Interviewer: The target is a DUF4440 domain-containing protein from Candidatus Koribacter versatilis: MSSVEDEIRRVEERLRIAQLHCDPKVLDQLLDERMLLLSDGQPYFAKARIMEMYAPHAGPHLKSIHWRDSKIINFGTAAIVICRGEYISDQFNISLEFMRFWLHKGGQWKLIAGTISQPTTD

The starting nanobody, numbered sequentially along its chain, is: QVQLQESGGGLVQPGGSLRLSCIASGRISSPDAMGWFRQVPGKERTFVSGINGSDGGTYYVNSVKGRFTISRDRAKNTVYLQMNSLKPEDTAVYYCAADSIRQYETYWGQGTQVTVSS

Predicted starting complex, target first:
Amino acid sequence: MSSVEDEIRRVEERLRIAQLHCDPKVLDQLLDERMLLLSDGQPYFAKARIMEMYAPHAGPHLKSIHWRDSKIINFGTAAIVICRGEYISDQFNISLEFMRFWLHKGGQWKLIAGTISQPTTD
Amino acid sequence: QVQLQESGGGLVQPGGSLRLSCIASGRISSPDAMGWFRQVPGKERTFVSGINGSDGGTYYVNSVKGRFTISRDRAKNTVYLQMNSLKPEDTAVYYCAADSIRQYETYWGQGTQVTVSS
Repeated sequence: MSSVEDEIRRVEERLRIAQLHCDPKVLDQLLDERMLLLSDGQPYFAKARIMEMYAPHAGPHLKSIHWRDSKIINFGTAAIVICRGEYISDQFNISLEFMRFWLHKGGQWKLIAGTISQPTTD
Repeated sequence: QVQLQESGGGLVQPGGSLRLSCIASGRISSPDAMGWFRQVPGKERTFVSGINGSDGGTYYVNSVKGRFTISRDRAKNTVYLQMNSLKPEDTAVYYCAADSIRQYETYWGQGTQVTVSS
């Protein structure tokens, strides 16, 4: 029997790979229909945008995605992940700060909410 | 909505220079990345140069390295492409693009024509 932390590491890796390989079936399984993201002070329902960005042949040609300095906070049937995400391609290298909220529902983990922000720099 | 406004295109002789500008406005004033693409009629739009919003890192397609320089004025939310030693092969419509991974959106300008001919 896997621990909650092991299960969360698995869904975090599935999320990373699904974005890297533009796999809409895995994204559909991981993202809750009512997933809410907050960025730039503006909340939005994110699933449709994420699915569109990572549709086959539509997304950026990423070389790699990395979750750095990941921290998992376990609440049993819920978990929060905090990490720095790096998105690397031939056209950009972007670093972003993530907080992801996972909920165990219907026998599986769903990403239900999160925040995305730019690192603080000048 | 984010709006991108390009300027600075025109007609130049081989070996000449042009400076393109792109101003981002609207809801997103600090995109995660900005850059330039170009398109010759009948062909796909291709990457030219980009600049990261976070660390200012710059990227170039090999055919323009050493000739083109991308830069940013953060106070004006403007990206520039200095194009030197222009060649007839650089003739294209140049599009400004802005990516927001944190909003899962990509925005495009309307394009500006660059023509390099004798």

Designer: The structures are modeled, and every effect on binding is predicted rather than measured.

Interviewer: Does the first step, Ile28→Thr/Ile101→Leu in the binder, improve complementarity with the target?

Designer: Yes, predicted binding improves greatly, making this the current lead. In CDR3, Leu101 keeps isoleucine's contacts with the target's Tyr87, Ile94 and Leu96 and also reaches Met53, though binder Gln103 loses a hydrogen bond to target Ser39. Position 28, in CDR1, has no lasting contact either way. Leucine may fit this hydrophobic patch better, but the pairing prevents crediting it alone.

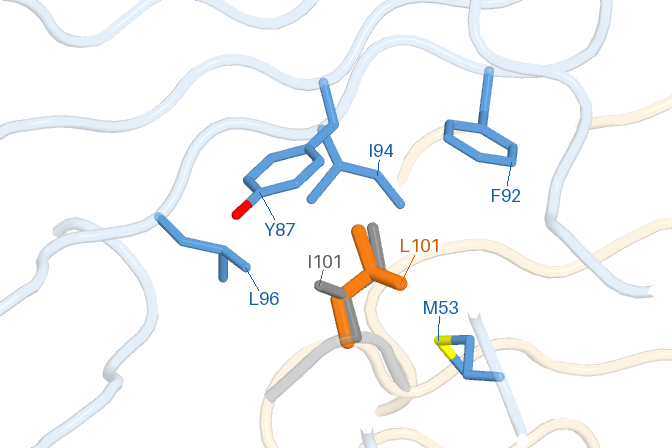
Ile101→Leu near target Met53, Tyr87, Ile94 and Leu96, with the old side chain gray, the new one orange and target residues blue. Throughout, dashed lines are the polar contacts of just the one model drawn; the text counts only contacts that most of the models share.

Interviewer: Tell me plainly whether Glu105→Asp helps or harms.

Designer: It harms predicted binding, so glutamate stays. This CDR3 residue both lies against the target's Arg49 and forms a salt bridge with it. Aspartate, one carbon shorter, keeps the bridge but loses the packing, suggesting that length matters alongside charge.

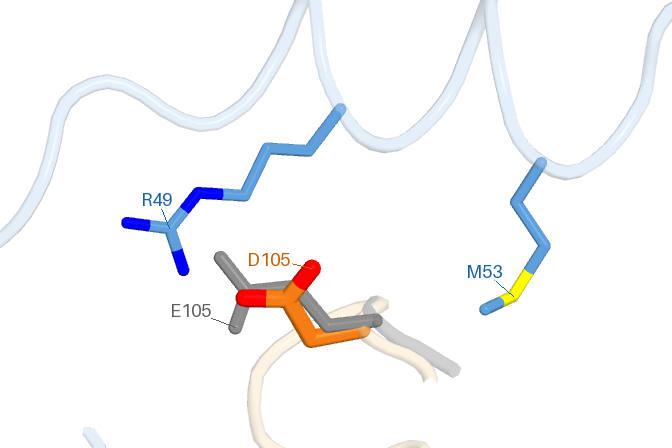
Glu105→Asp beside target Arg49 and Met53.

Interviewer: Characterise the effect of Pro31→Lys.

Designer: Very unfavourable in the prediction, and it is dropped. Proline in CDR1 only grazes the target's Gln118, yet with lysine the binder cannot be placed reliably. So slight a contact doesn't explain that; a long, positive side chain may be unwelcome here.

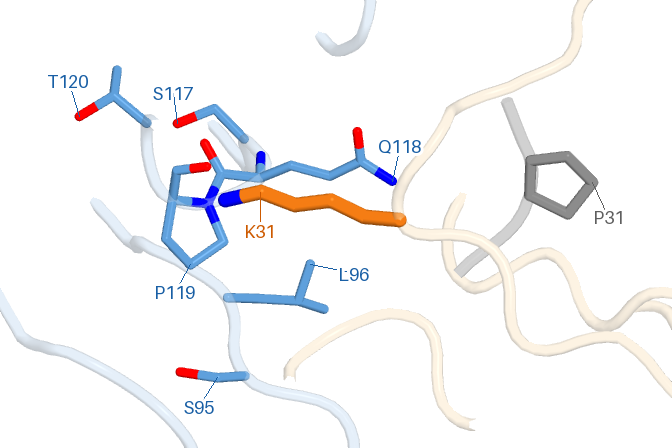
Pro31→Lys, overlaid on the earlier pose, near target Leu96, Ser117 and Gln118.

Interviewer: Does Asn52→Thr undermine what the current lead does well?

Designer: Yes, predicted binding suffers badly, so asparagine stays. In CDR2 it rests against the target's Phe92 and Asn93 and hydrogen-bonds to the latter's backbone. Threonine yields no dependable pose. It branches close to the main chain and may be unable to put its polar group in the same spot.

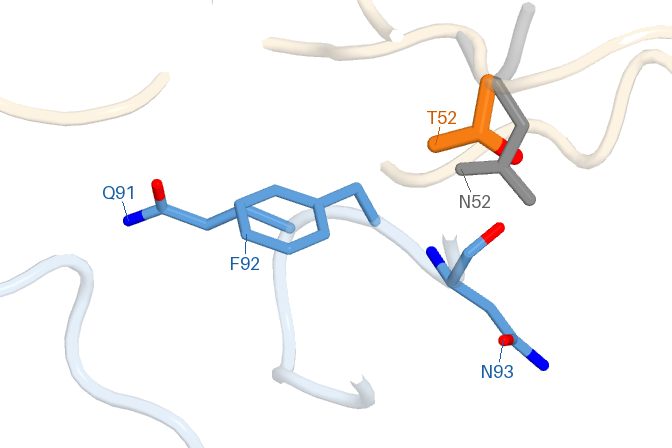
Asn52→Thr, overlaid on the earlier pose, beside target Gln91, Phe92 and Asn93.

Interviewer: Does Gln103→Phe make for a better fit?

Designer: Yes, predicted binding improves, and this becomes the current lead. The CDR3 glutamine touches the target's Tyr44 and hydrogen-bonds to Arg49 and the backbone of Ser39. Phenylalanine gives up the side-chain bonds, keeps its backbone bond to Arg49, and lies across Ser39, Asp40, Gln42 and Tyr44. Broad contact from a ring seems worth more here, even among polar neighbours. Binder Phe37 also gains contact with target Gln91.

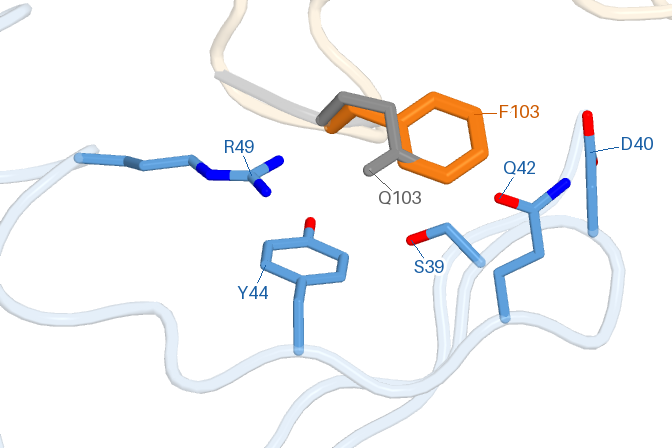
Gln103→Phe among target Ser39, Asp40, Gln42, Tyr44 and Arg49.

Interviewer: Does Gly50→Leu/Arg102→Thr help or harm?

Designer: It does severe predicted harm, leaving no credible pose, and both are discarded. Arg102 in CDR3 forms a salt bridge with the target's Asp40, packs against Leu96, Ile116 and Gln118, and bonds through its backbone to Ser39 and Tyr44. Threonine has neither the charge nor the reach. But leucine also adds bulk where CDR2's Gly50 skims target Gln91, so either could be responsible.

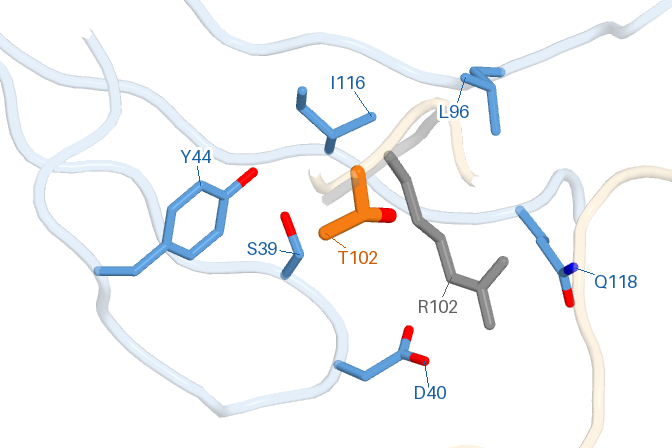
Arg102→Thr, overlaid on the earlier pose, near target Asp40, Tyr44, Leu96 and Ile116.

Interviewer: How would you characterise Asn52→Thr/Arg102→Thr?

Designer: Strongly unfavourable for predicted binding, so neither is kept. The binder has no convincing placement without the side chains that engage the target's Asn93 and Asp40. Since Asn52→Thr does that by itself, we learn little about position 102.

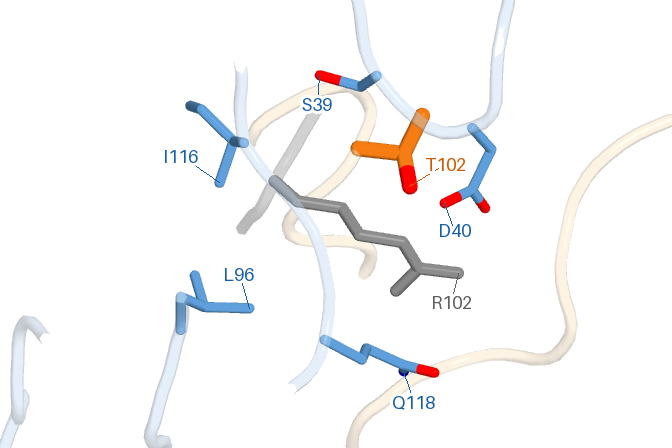
Arg102→Thr, overlaid on the earlier pose, near target Ser39, Asp40, Ile116 and Gln118.

Interviewer: Does Pro31→Arg/Phe103→Tyr undercut the current lead?

Designer: Yes, it is predicted to be far worse, with an uncertain pose, and the lead stands. Tyrosine adds a hydroxyl to the ring lying against the target's Ser39, Asp40, Gln42 and Tyr44, which might crowd them. However, arginine puts a long, positive side chain at 31, as lysine did, and that could suffice. Tyrosine can't be judged separately.

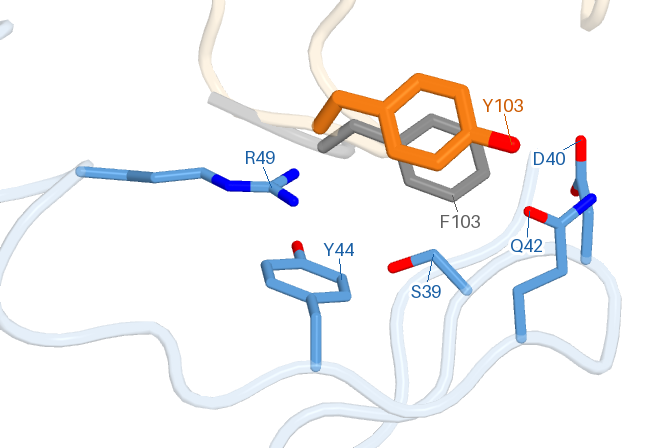
Phe103→Tyr, overlaid on the earlier pose, among target Ser39, Asp40, Gln42 and Tyr44.

Interviewer: Does Asp32→Glu/Tyr59→Gln improve complementarity?

Designer: No, predicted binding is about the same, and neither is adopted. In CDR1, Glu32 keeps aspartate's contact with the target's Ile94 and hydrogen bond to Gln118, and adds Leu96. In CDR2, Gln59 still touches target Gln91 but loses tyrosine's contact with Phe92 and hydrogen bond to Asn93. Gain and loss may cancel, or both may be minor.

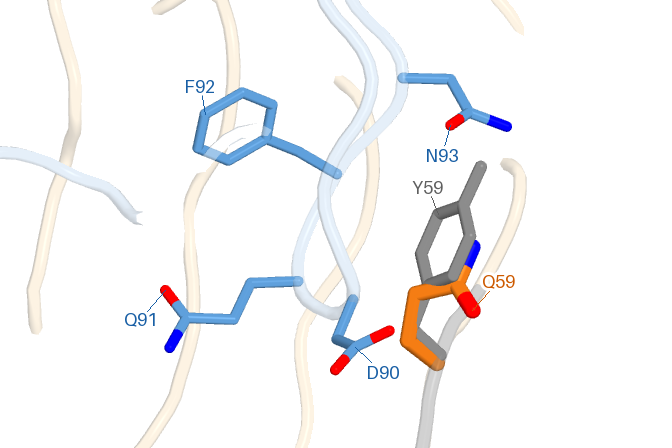
Tyr59→Gln beside target Asp90, Gln91, Phe92 and Asn93.

Interviewer: Plainly, does Asn52→Asp/Asp99→Leu help or harm?

Designer: It helps predicted binding, and both enter the current lead. Asp52 keeps the hydrogen bond to the backbone of target Asn93 and regains contact with Phe92; unlike threonine, it has nearly asparagine's shape. In CDR3, Asp99 only brushes the target's Phe92, whereas leucine settles against Phe92 and Ile94. Replacing a charge beside those hydrophobic residues plausibly helps, though neither substitution is isolated. The gain comes despite lost contacts, including binder Leu101 with target Met53 and binder Ser30's backbone bond to target Gln118.

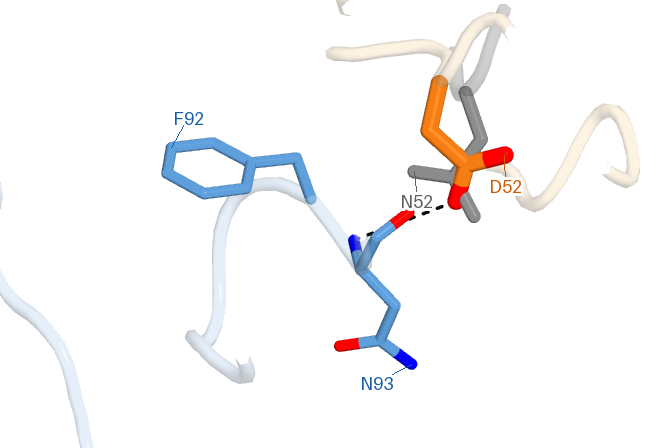
Asn52→Asp beside target Phe92 and Asn93.

Interviewer: What is the effect of Ser29→Leu?

Designer: Neutral in the prediction, so serine stays. Its hydrogen bond from CDR1 to the target's Asp40 disappears, and leucine finds no lasting partner. Neighbouring Ser30 recovers its backbone bond to target Gln118, which may compensate.

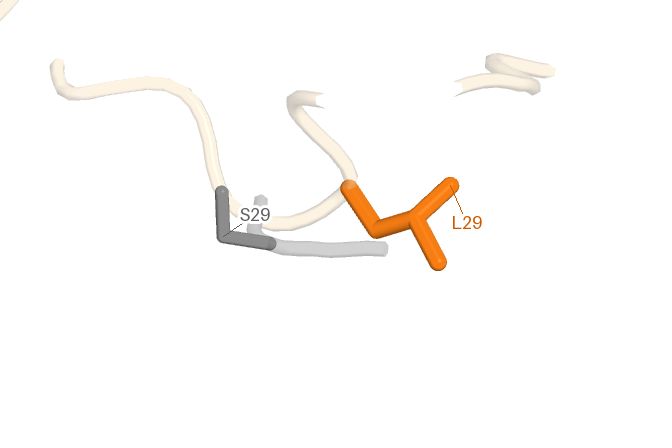
Ser29→Leu, with the old binder overlaid on the new pose and no target residue close enough to draw.

Interviewer: Does Pro31→Ile/Gly56→Asp undermine the current lead?

Designer: No, it is predicted to keep pace, without replacing it. Neither Ile31 nor CDR2's Asp56 holds a target contact, and binder Ser29 and Asp32 lose their hydrogen bonds to target Asp40 and Gln118. Proline is evidently replaceable, which suggests that lysine's trouble lies in its charge or length.

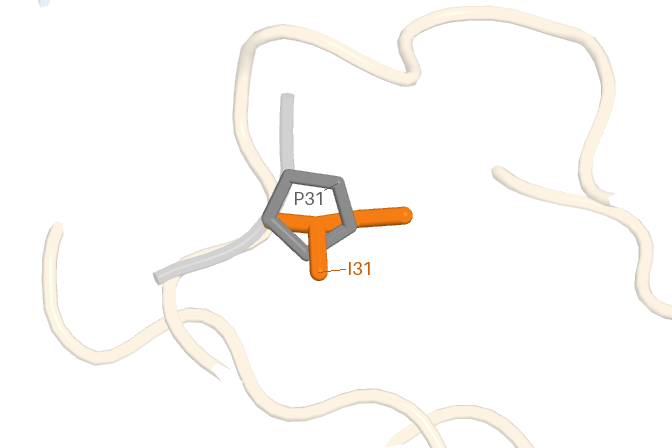
Pro31→Ile, with no target residue close enough to draw.

Interviewer: Does Asp55→Ser/Thr106→Tyr improve the fit?

Designer: No, predicted binding is essentially unchanged, and the lead remains. Position 55 in CDR2 engages nothing with either residue. In CDR3, Thr106 just grazes the target's Met53, while tyrosine rests against Met53 and Pro60. That added contact brings no evident benefit, perhaps because it lies at the rim.

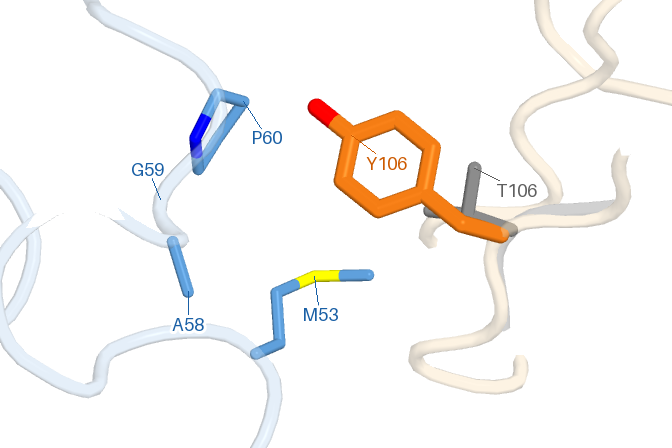
Thr106→Tyr near target Met53, Ala58, Gly59 and Pro60.

Interviewer: Is Gly53→Ser/Thr106→Tyr a help or a harm?

Designer: Neither, really, by the prediction, so both are left out. CDR2's Gly53 has no stable contact, and serine only skims the target's Gln118. Tyrosine again reaches target Met53 and Pro60, so a different partner reveals no advantage for it.

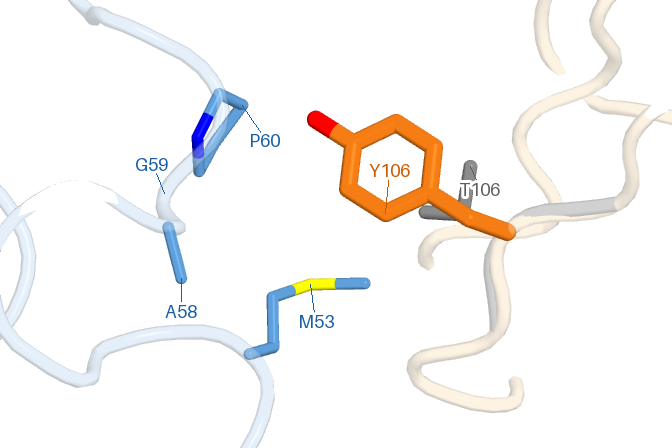
Thr106→Tyr beside target Met53 and Pro60.

Interviewer: Characterise Pro31→Ile/Thr106→Tyr.

Designer: Neutral: predicted binding hardly moves, and the lead is retained. Tyrosine now meets only the target's Met53, which binder Leu99 also reaches. Ile31 stays clear of the target, and binder Ser29 and Asp32 again lose their hydrogen bonds, suggesting those bonds are dispensable.

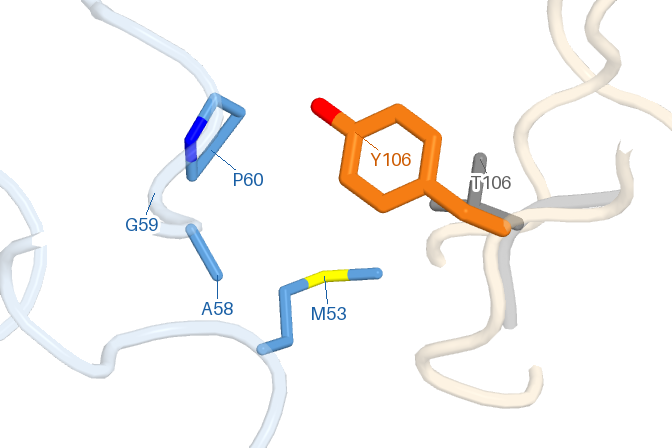
Thr106→Tyr with target Met53, Ala58, Gly59 and Pro60.

Interviewer: Does Ser100→Arg weaken what the current lead does well?

Designer: No, it holds level in the prediction, and serine is kept. Although its CDR3 neighbours Leu99 and Leu101 both engage the target, position 100 makes no persistent contact with either side chain. The added charge apparently has nothing to act on.

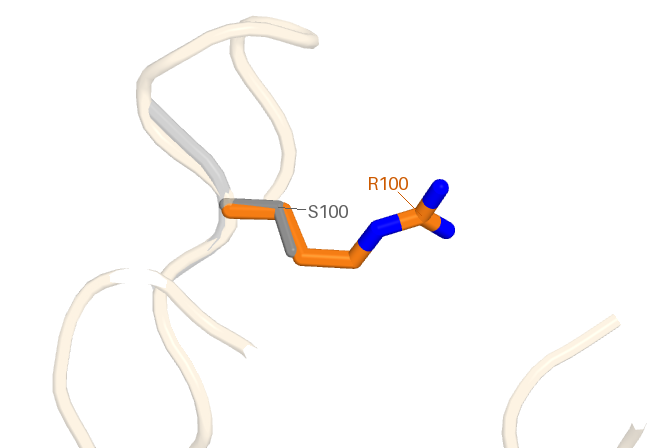
Ser100→Arg, with no target residue close enough to draw.

Interviewer: Does Gly56→Asp alone improve complementarity?

Designer: No, predicted binding stays much the same, and it isn't adopted. Neither residue at this CDR2 position holds on to the target, consistent with the earlier neutral pairing.

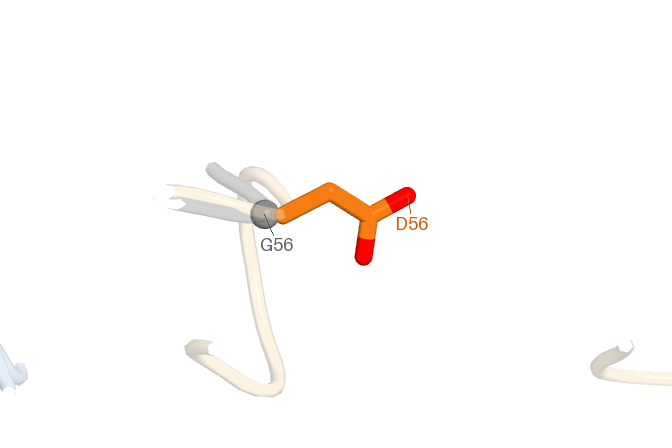
Gly56→Asp, with no target residue close enough to draw.

Interviewer: Which design comes out best overall?

Designer: The one carrying Ile28→Thr/Asn52→Asp/Asp99→Leu/Ile101→Leu/Gln103→Phe. It is predicted to bind far better than the start, with a confidently modeled interface: QVQLQESGGGLVQPGGSLRLSCIASGRTSSPDAMGWFRQVPGKERTFVSGIDGSDGGTYYVNSVKGRFTISRDRAKNTVYLQMNSLKPEDTAVYYCAALSLRFYETYWGQGTQVTVSS

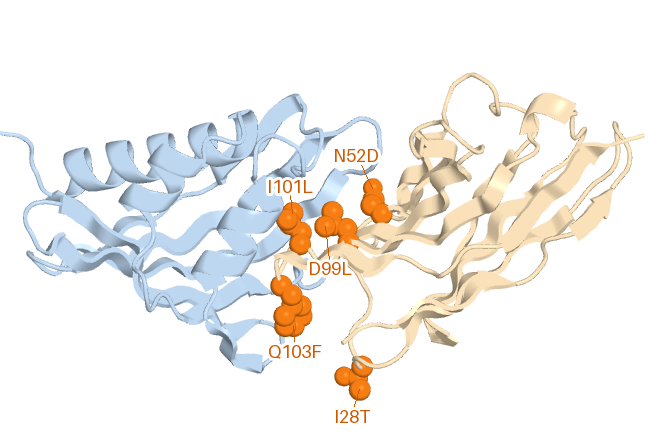
The final complex, with the target pale blue, the binder pale orange and side chains that differ from the start as orange spheres.

Interviewer: What does this target want from a binder?

Designer: The predictions favor an interface carried mainly by CDR3. Leucines at 99 and 101 cover the target's Phe92, Ile94, Tyr87 and Leu96. Arg102 pairs with target Asp40, although its replacement never appears alone. Position 103 favors phenylalanine against the target's Ser39, Asp40, Gln42 and Tyr44, and 105 favors glutamate's reach toward Arg49. Tyr104, never varied, contacts target Leu37, Arg49, Ile50, Met53, Tyr54 and Ile116. In CDR2, position 52 suits aspartate or asparagine, bonded to the backbone of target Asn93.

They argue against threonine at 52, aspartate at 105, and lysine, possibly also arginine, at 31. Caution also applies to leucine at 50, threonine at 102 and tyrosine at 103, seen only in damaging pairs. The substitutions tried at binder positions 29, 53, 55, 56, 100 and 106 offer little predicted gain.